# Designing a minibinder against an archaeal tRNA methyltransferase

Our target is tRNA(Phe) 7-((3-amino-3-carboxypropyl)-4-demethylwyosine(37)-N(4))-methyltransferase, from the DPANN group.

Target sequence, possibly a single domain: MKKDKSPQGFIDEDIKHLLDLINSAGGYETTSSCSGRITLLNRQGKKETEWLFKSHYAVKASEVWDALQKTEGKVWFMQEPVIIHVRCDSIEKAETLLEIARAVGMKHSGIVTLGNEPVLEIRGSERVETIVEKSAVSREYVEMLVAEANEKLLRTKEKVKKLEDAVKSMEKA

Starting binder: MARLLREAAEELLRRGEEARERGAGREAAEAAYDFVEENYPENLDDIYFLGLYLDSADDPDYAYQFVRFVYYYIVLRLR

This is the structural model for those sequences.
Amino acid sequence: MKKDKSPQGFIDEDIKHLLDLINSAGGYETTSSCSGRITLLNRQGKKETEWLFKSHYAVKASEVWDALQKTEGKVWFMQEPVIIHVRCDSIEKAETLLEIARAVGMKHSGIVTLGNEPVLEIRGSERVETIVEKSAVSREYVEMLVAEANEKLLRTKEKVKKLEDAVKSMEKA
Amino acid sequence: MARLLREAAEELLRRGEEARERGAGREAAEAAYDFVEENYPENLDDIYFLGLYLDSADDPDYAYQFVRFVYYYIVLRLR
């Protein structure tokens, strides 16, 4: 069974390389991650939540508009930040990677557990999260929303590349 | 109580790893979701929690990632 999956494919090469760098640096283990993306999420409560649209790349407003027209009720439009959770061997290891993450612009990063092997959350600051409903929004509003989300997604990917470079430098130091 | 929840979550983690080795994972992710719904329901409104769960349906590696998220981030968040 190969790892080549269409929902994951290609955008994951960007985040996968960063994860590999972190995991090889000594004293770190990534436990979960969510790459930056643009999504429409149908939240119907309980377990009736589903993706209506998901892309790890900049999108056309028409794609989002068309996906929105195919649903009923409240829908969430999101541009999601990158999030990486890293189990660290010590608080010193967590602080080192935290300082690096914040220095490249991942300013919402922080240590999120207590104990001898703390979990560091590396989190980008670019996000969009809003409710849309096909009867309540115009095509022109969706165009504006998508343009903003695309710009934020680009900035997210730039920061991921900066973090890769910084982690590479950490390994050589 | 906290000890029992951590032990239950450790079992979920073990099941998730075993399922991943078989190229499966859906049942493990669903069990982890149910565990969170019952014991940590405040997380059900978290978009990132929901996103990781939804991703888990497509791939055993994402299913294991979701189970690890539940253990390392949700259960261990407080000592």
């Amino acid at each position: 069974m190969k790892k080549d999956k269409s929902p994951q494919g290609f955008i994951d090469e960007d985040i996968k390389h960063l994860l590999d760098l972190i995991n090889s640096a000594g004293g770190y283990e990534t436990t979960s991650s969510c790459s930056g993306r643009i999504t429409l999420l149908n939240r119907q409560g309980k377990k009736e939540t589903e993706w209506l649209f998901k892309s790890h790349y900049a999108v056309k407003a028409s794609e989002v508009w068309d996906a929105l027209q195919k649903t009923e009720g409240k829908v969430w439009f999101m541009q999601e930040p990158v999030i990486i959770h890293v189990r660290c061997d010590s608080i010193e290891k967590a602080e080192t990677l935290l300082e690096i993450a914040r220095a490249v612009g991942m300013k919402h990063s922080g240590i999120v557990t207590l104990g001898n092997e703390p979990v560091l959350e590396i989190r980008g600051s670019e996000r969009v999260e809003t409710i849309v409903e096909k009867s309540a929004v115009s095509r022109e509003y969706v165009e504006m929303l998508v343009a903003e989300a695309n710009e934020k997604l680009l900035r997210t990917k730039e920061k991921v590349k900066k973090l890769e470079d910084a982690v590479k430098s950490m390994e050589k130091a | 109580m906290a000890r029992l929840l951590r032990e239950a979550a450790e079992e979920l983690l073990r099941r998730g790893e075993e399922a991943r080795e078989r190229g499966a994972g859906r049942e493990a992710a669903e069990a982890a979701y149910d565990f969170v719904e019952e014991n940590y329901p405040e997380n059900l409104d978290d978009i990132y929690f929901l996103g990781l769960y939804l991703d888990s349906a497509d791939d055993p590696d994402y299913a294991y990632q979701f189970v690890r998220f539940v253990y390392y981030y949700i259960v261990l968040r407080l000592r």

Every structure and binding outcome here is a computed prediction, not a measurement.

## 1. Tyrosine 62 to tryptophan

The variant with tyrosine 62 to tryptophan is predicted to lose much of its affinity. In the binder's fourth helix, Tyr62 rests against target Gln8 and hydrogen-bonds to target Asp12. With tryptophan, the complex cannot be placed reliably. Perhaps the larger ring fits poorly, or the hydroxyl is missed. The starting design remains our incumbent, the best so far.

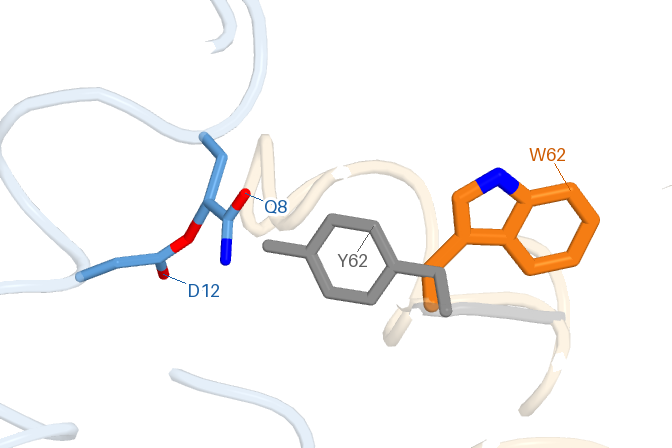
Tyrosine 62 to tryptophan, overlaid on the earlier pose near target Gln8 and Asp12, with the old side chain gray, the new one orange and target residues blue. Each close-up shows one of several predicted models, with close polar atoms joined by dashes; only those that persist from model to model count as bonds in the text.

## 2. Aspartate 61 to glutamate, glutamine 65 to arginine

In modelled binding, this pair is inferior to the incumbent. Both mutations lie in helix 4. Asp61 forms a salt bridge with target Lys3, while the longer glutamate finds no lasting partner. Gln65 sits against target Ser32 and hydrogen-bonds to the backbone of Ser33, which arginine only grazes. Either loss could matter.

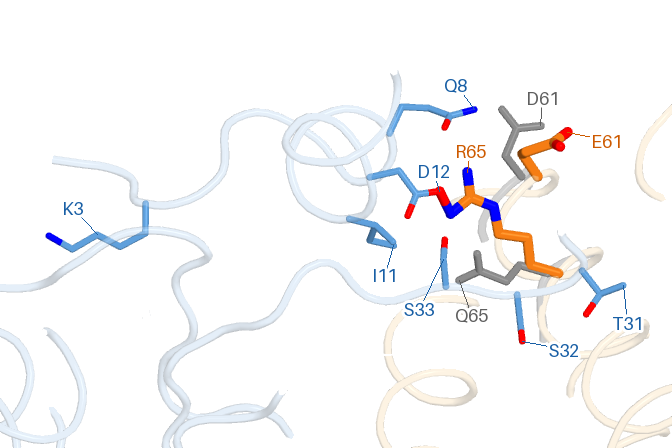
Aspartate 61 to glutamate and glutamine 65 to arginine, with target Lys3, Ser32 and Ser33.

## 3. Arginine 20 to glutamate, glutamine 65 to methionine

The binder bearing these mutations underperforms the incumbent in the prediction. Glu20, in helix 1, gains a salt bridge to target Lys5 where arginine had no stable contact. Met65, lacking glutamine's amide, lies instead along target Lys5, Ser6 and Pro7. The binder shifts, and its Arg68 loses the bridge to target Glu29. A new charge pair, then, is no guarantee of progress.

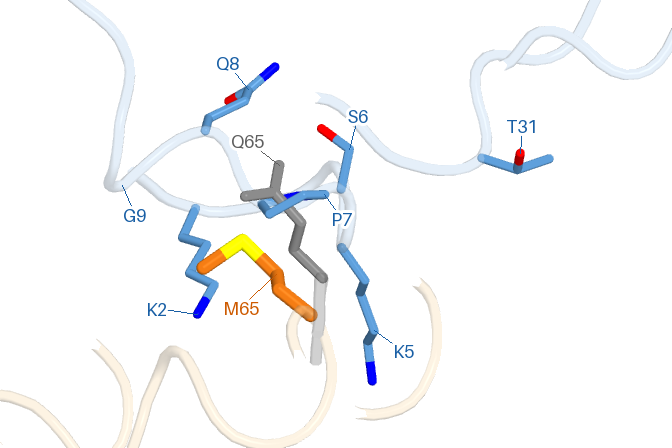
Glutamine 65 to methionine, with target Lys5, Ser6 and Pro7.

## 4. Glutamine 65 to arginine, tyrosine 73 to phenylalanine

Together, these are predicted to be strongly affinity-reducing. Tyr73, further along helix 4, leans on target His85 and Val112. Phenylalanine keeps its ring but drops its hydroxyl, while arginine replaces the neutral amide beside target Ser32. No dependable complex emerges, and this candidate alone cannot separate the two effects.

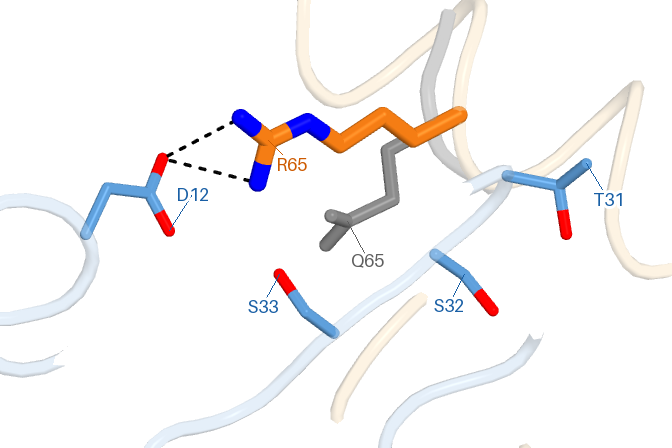
Glutamine 65 to arginine, with target Thr31, Ser32 and Ser33.

## 5. Leucine 54 to isoleucine, glutamine 65 to threonine

This combination is expected to hurt binding badly. Leu54, in helix 3, nestles against target Thr49, Glu50 and Trp51. Both replacements branch close to the backbone, which helices tend to dislike, and threonine may be too short to reach target Ser33. With the docking uncertain, those remain guesses.

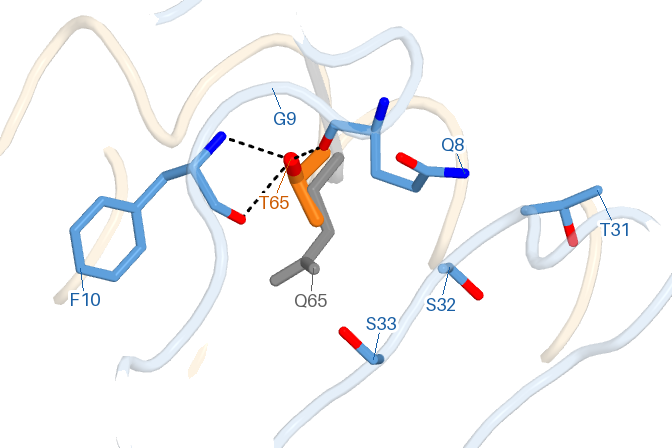
Glutamine 65 to threonine, with target Thr31, Ser32 and Ser33.

## 6. Leucine 54 to threonine, arginine 77 to tyrosine

We expect this variant to lose affinity sharply. Threonine offers less nonpolar surface than leucine to the patch around target Trp51. Arg77, in the binder's tail, only brushes target Val112 and Thr113. The candidate has no trustworthy placement. Position 54 is the natural suspect, though neither mutation is isolated.

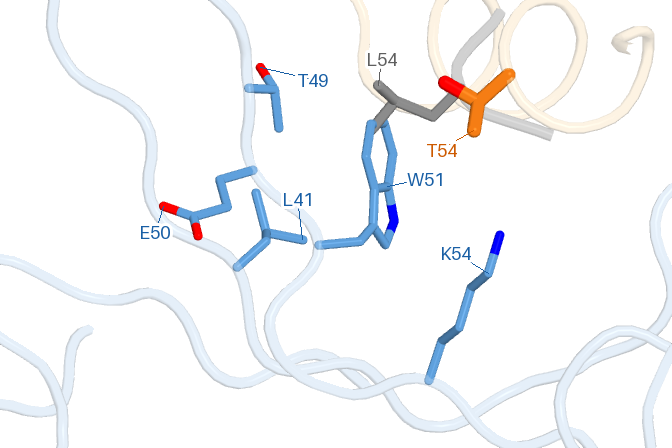
Leucine 54 to threonine, with target Thr49, Glu50 and Trp51.

## 7. Tyrosine 33 to histidine

For predicted binding, tyrosine 33 to histidine leaves the binder far inferior to the incumbent. From helix 2, tyrosine hydrogen-bonds to the backbone of target Lys46 and lies against Lys47. Histidine merely skims Lys46, so the smaller ring apparently cannot hold this target loop.

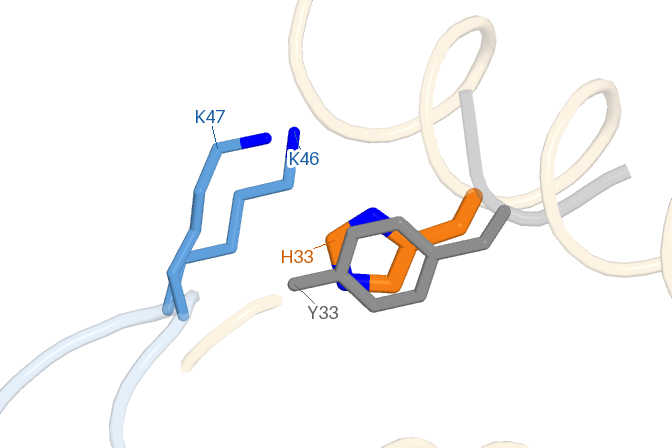
Tyrosine 33 to histidine, with target Lys46 and Lys47.

## 8. Glutamine 65 to arginine

The binder bearing this mutation alone is computed to underperform the incumbent. Yet arginine keeps glutamine's contacts with target Ser32 and Ser33. Binder Asp59 leaves target Lys5, while the binder's tail gains contact with target Val112, so the contacts offer no clear explanation. The drop is milder than in candidate 4, suggesting that Phe73 adds to the damage there.

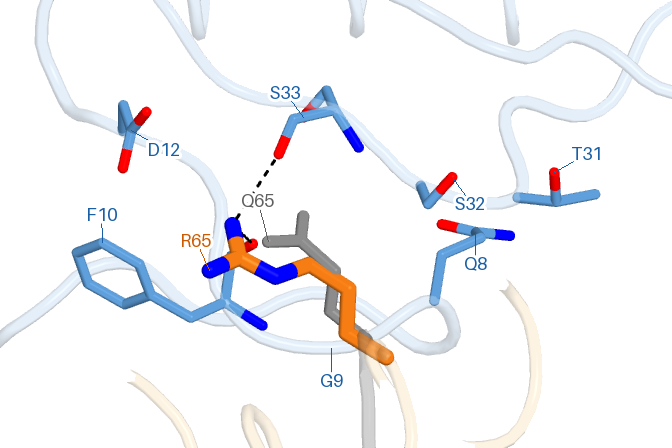
Glutamine 65 to arginine, with target Gln8, Ser32 and Ser33.

## 9. Tyrosine 73 to leucine

Tyrosine 73 to leucine is strongly affinity-reducing in the model. The original contacts with target His85 and Val112 give way to an uncertain complex. Leucine, like phenylalanine, cannot hydrogen-bond through its side chain, so a purely nonpolar residue may be a poor neighbor for that histidine.

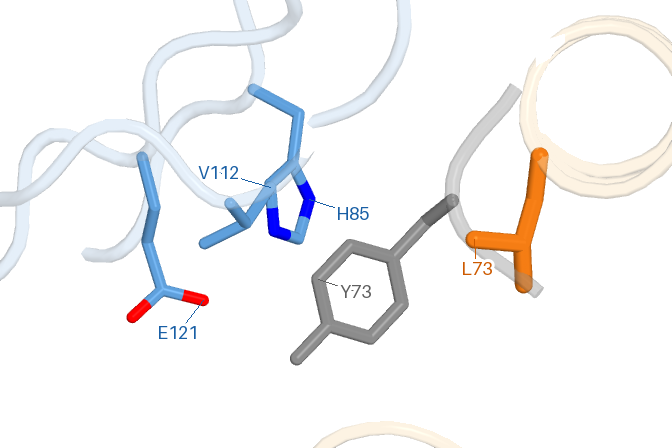
Tyrosine 73 to leucine, with target His85, Val112 and Glu121.

## 10. Tyrosine 33 to methionine

This change is predicted to hurt binding, though less than histidine does. Methionine keeps no lasting hold on target Lys46 or Lys47, and new contacts from binder Tyr62 and Tyr72 do not make up the difference. Both replacements suggest that this loop suits tyrosine's long, hydroxyl-tipped ring.

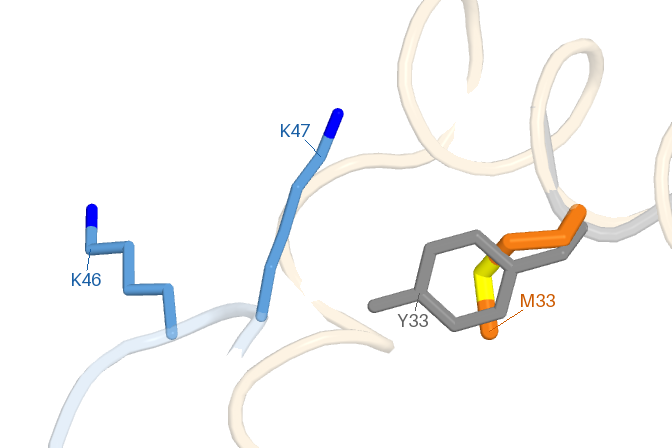
Tyrosine 33 to methionine, with target Lys46 and Lys47.

## 11. Aspartate 55 to histidine

The histidine 55 variant should, by prediction, lose a great deal of affinity. Asp55, in helix 3, forms salt bridges with target Arg37 and Lys54 and a hydrogen bond with Trp51. Histidine yields no convincing complex, plausibly because it brings bulk and no negative charge to a positive site.

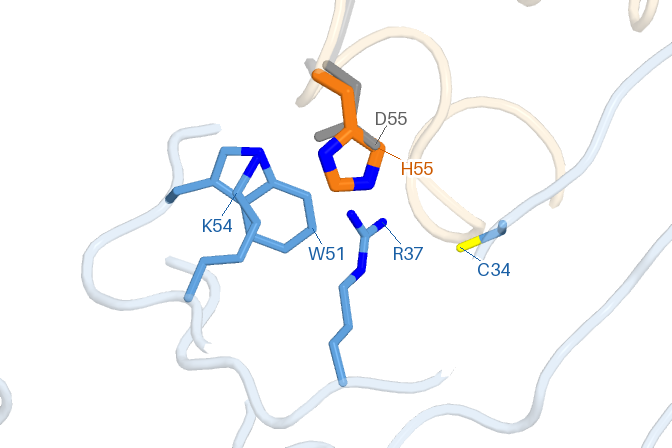
Aspartate 55 to histidine, overlaid on the earlier pose beside target Arg37, Trp51 and Lys54.

## 12. Glutamate 37 to aspartate, tyrosine 48 to valine

These mutations make the binder inferior to the incumbent in computed binding. In helix 2, Asp37 bridges to target Lys46, where glutamate only brushed Lys47. In helix 3, Val48 gives up tyrosine's contact with target Ile83 and meets Arg43 as the binder shifts. Losing the large ring may outweigh the new bridge, but the effects are entangled.

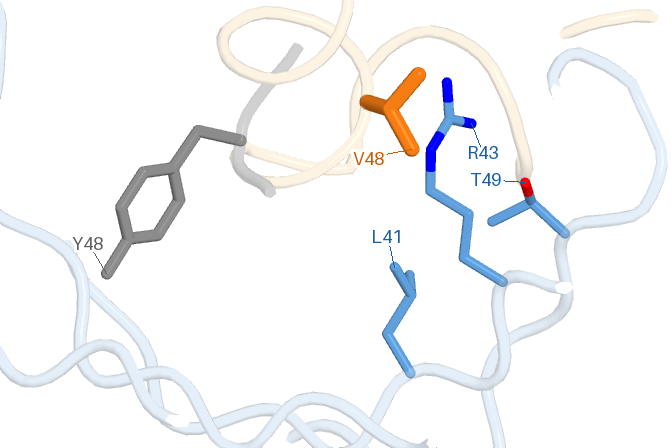
Tyrosine 48 to valine, with the old binder overlaid on the new pose near target Leu41, Arg43 and Thr49.

## 13. Glutamine 65 to tyrosine

The binder bearing tyrosine 65 falls far below the incumbent in the prediction. Glutamine's fit against target Ser32 and Ser33 is replaced by an unresolved docking. Every candidate altered here fares worse, so this spot seems to prefer a slim, neutral amide.

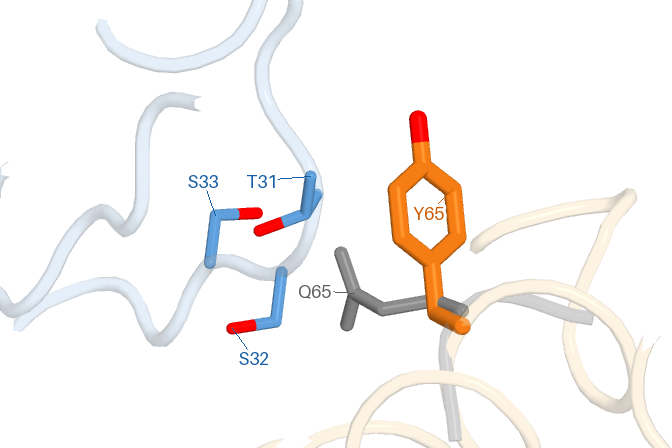
Glutamine 65 to tyrosine, with target Thr31, Ser32 and Ser33.

## 14. Aspartate 34 to methionine, tyrosine 73 to phenylalanine

This pair is modelled as severely affinity-reducing. Methionine removes the charge that links binder Asp34, in helix 2, to target Lys47. Phenylalanine again removes the hydroxyl near target His85. No reliable arrangement appears, and either mutation could be responsible.

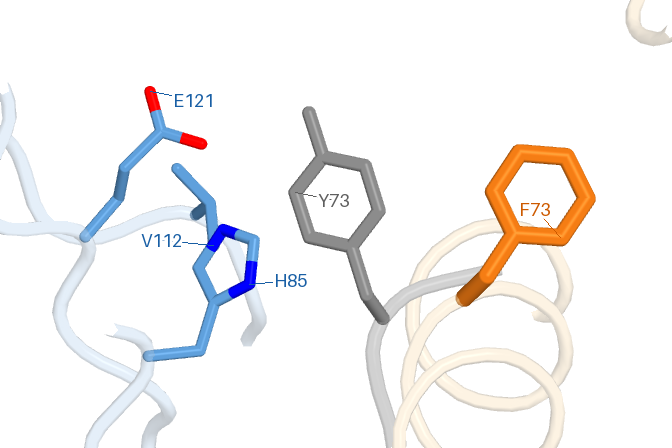
Tyrosine 73 to phenylalanine, overlaid on the earlier pose near target His85, Val112 and Glu121.

## 15. Aspartate 34 to asparagine, glycine 51 to alanine

These changes are expected to hurt binding greatly. Asparagine keeps aspartate's shape but cannot form its salt bridge to target Lys47. Alanine adds a methyl group in helix 3, where glycine just touches target Arg37 and Trp51. The docking becomes doubtful, perhaps through lost charge, crowding or both.

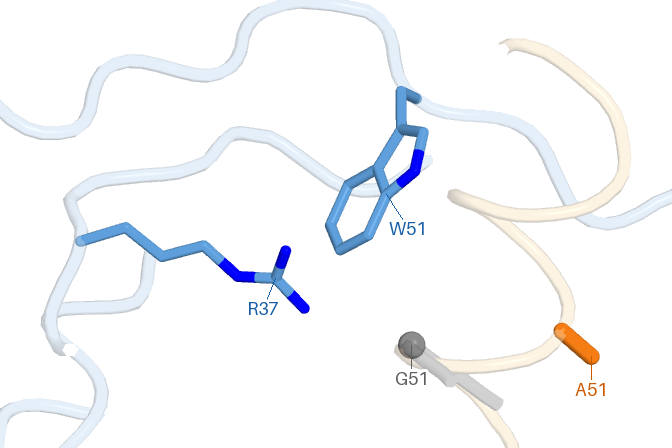
Glycine 51 to alanine, overlaid on the earlier pose beside target Arg37 and Trp51.

## 16. Glycine 51 to leucine

The leucine 51 variant is predicted to lose affinity heavily, and it cannot be docked with any certainty. Glycine's light contact with target Arg37 and Trp51 might look like a gap to fill. More likely, having no side chain lets helix 3 approach closely.

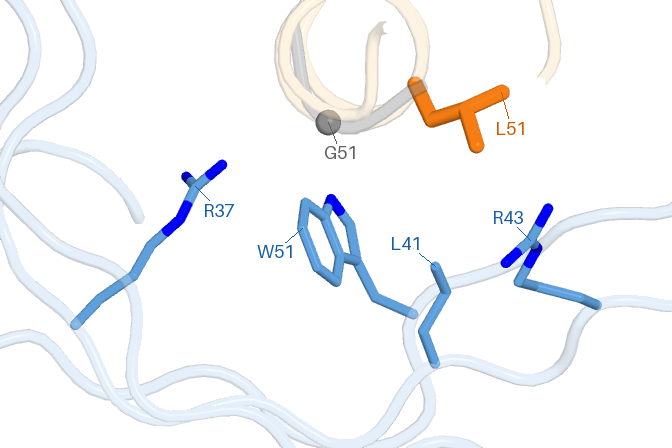
Glycine 51 to leucine, overlaid on the earlier pose among target Arg37, Leu41, Arg43 and Trp51.

## 17. Isoleucine 47 to aspartate

In predicted binding, isoleucine 47 to aspartate makes the binder superior to the incumbent. Early in helix 3, isoleucine rests on target Arg43 and Met78. Aspartate forms salt bridges with Arg43 and Arg127, which presumably outweigh the like charge of nearby target Glu129. Binder Tyr48 also gains hydrogen bonds to target Ser32, although binder Asp45 loses its bridge to Arg43. We carry Asp47 forward in the new incumbent.

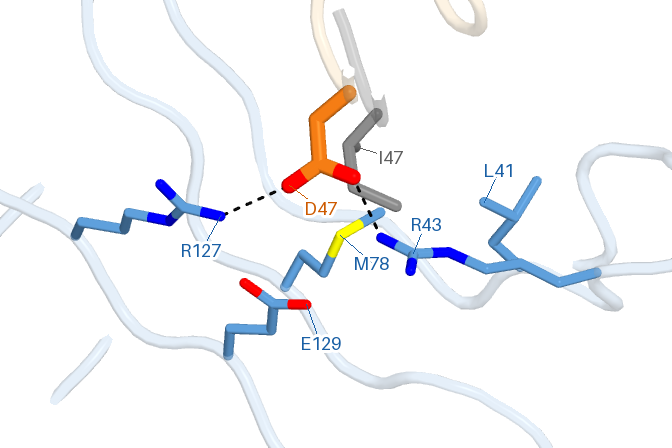
Isoleucine 47 to aspartate, with target Arg43, Met78, Arg127 and Glu129.

## 18. Phenylalanine 69 to tyrosine, tyrosine 73 to serine

The binder bearing these mutations is predicted to outperform the Asp47 incumbent. In helix 4, Tyr69 preserves phenylalanine's contacts with target Ser32 and His85. Ser73 trades tyrosine's packing against His85 and Val112 for a hydrogen bond to His85. That fits a preference for a hydroxyl here, but neither mutation can claim the gain alone. We keep both.

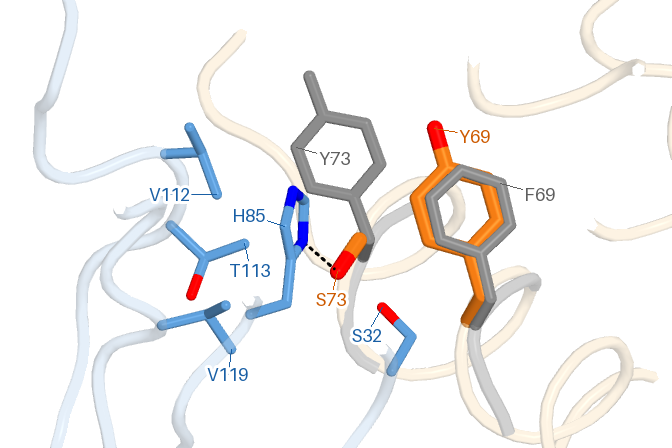
Phenylalanine 69 to tyrosine and tyrosine 73 to serine, with target Ser32, His85 and Val112.

## What this target wants

The best design combines Asp47, Tyr69 and Ser73. Its predicted binding is far better than the starting design's, and its interface is modelled with confidence.

Final binder: MARLLREAAEELLRRGEEARERGAGREAAEAAYDFVEENYPENLDDDYFLGLYLDSADDPDYAYQFVRYVYYSIVLRLR

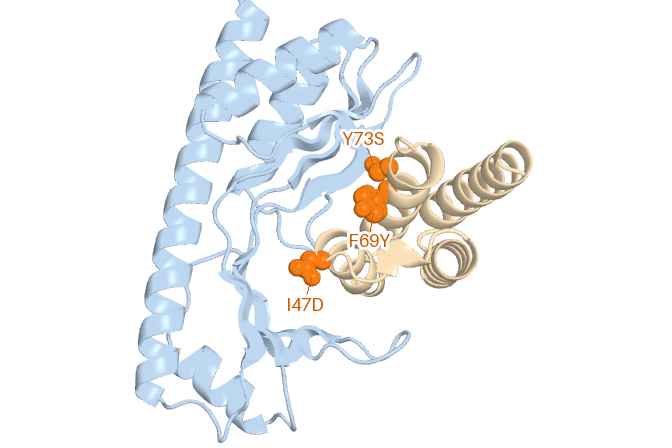
The final complex, with the target pale blue, the binder pale orange and the mutated side chains as orange spheres.

Along helix 3, the predictions favor acids facing the target's positive residues: Asp47 at Arg43 and Arg127, and Asp55 at Arg37 and Lys54. Between them, they favor Gly51 for close approach, Leu54 against target Trp51, and Tyr48 reaching target Ser32 and Ile83. In helix 2, Tyr33 and neighboring acids hold the target's Lys46 and Lys47 loop.

Along helix 4, they favor keeping Tyr62, the amide of Gln65 at target Ser33, and Tyr69 with Ser73 around target His85. Binder Arg68 and Tyr72 complete this face at target Glu29 and Arg87, though neither is varied here.

The predictions argue against bulk at binder position 51, losing the charge at 55, purely nonpolar residues at 73, and replacing Tyr33 or Gln65.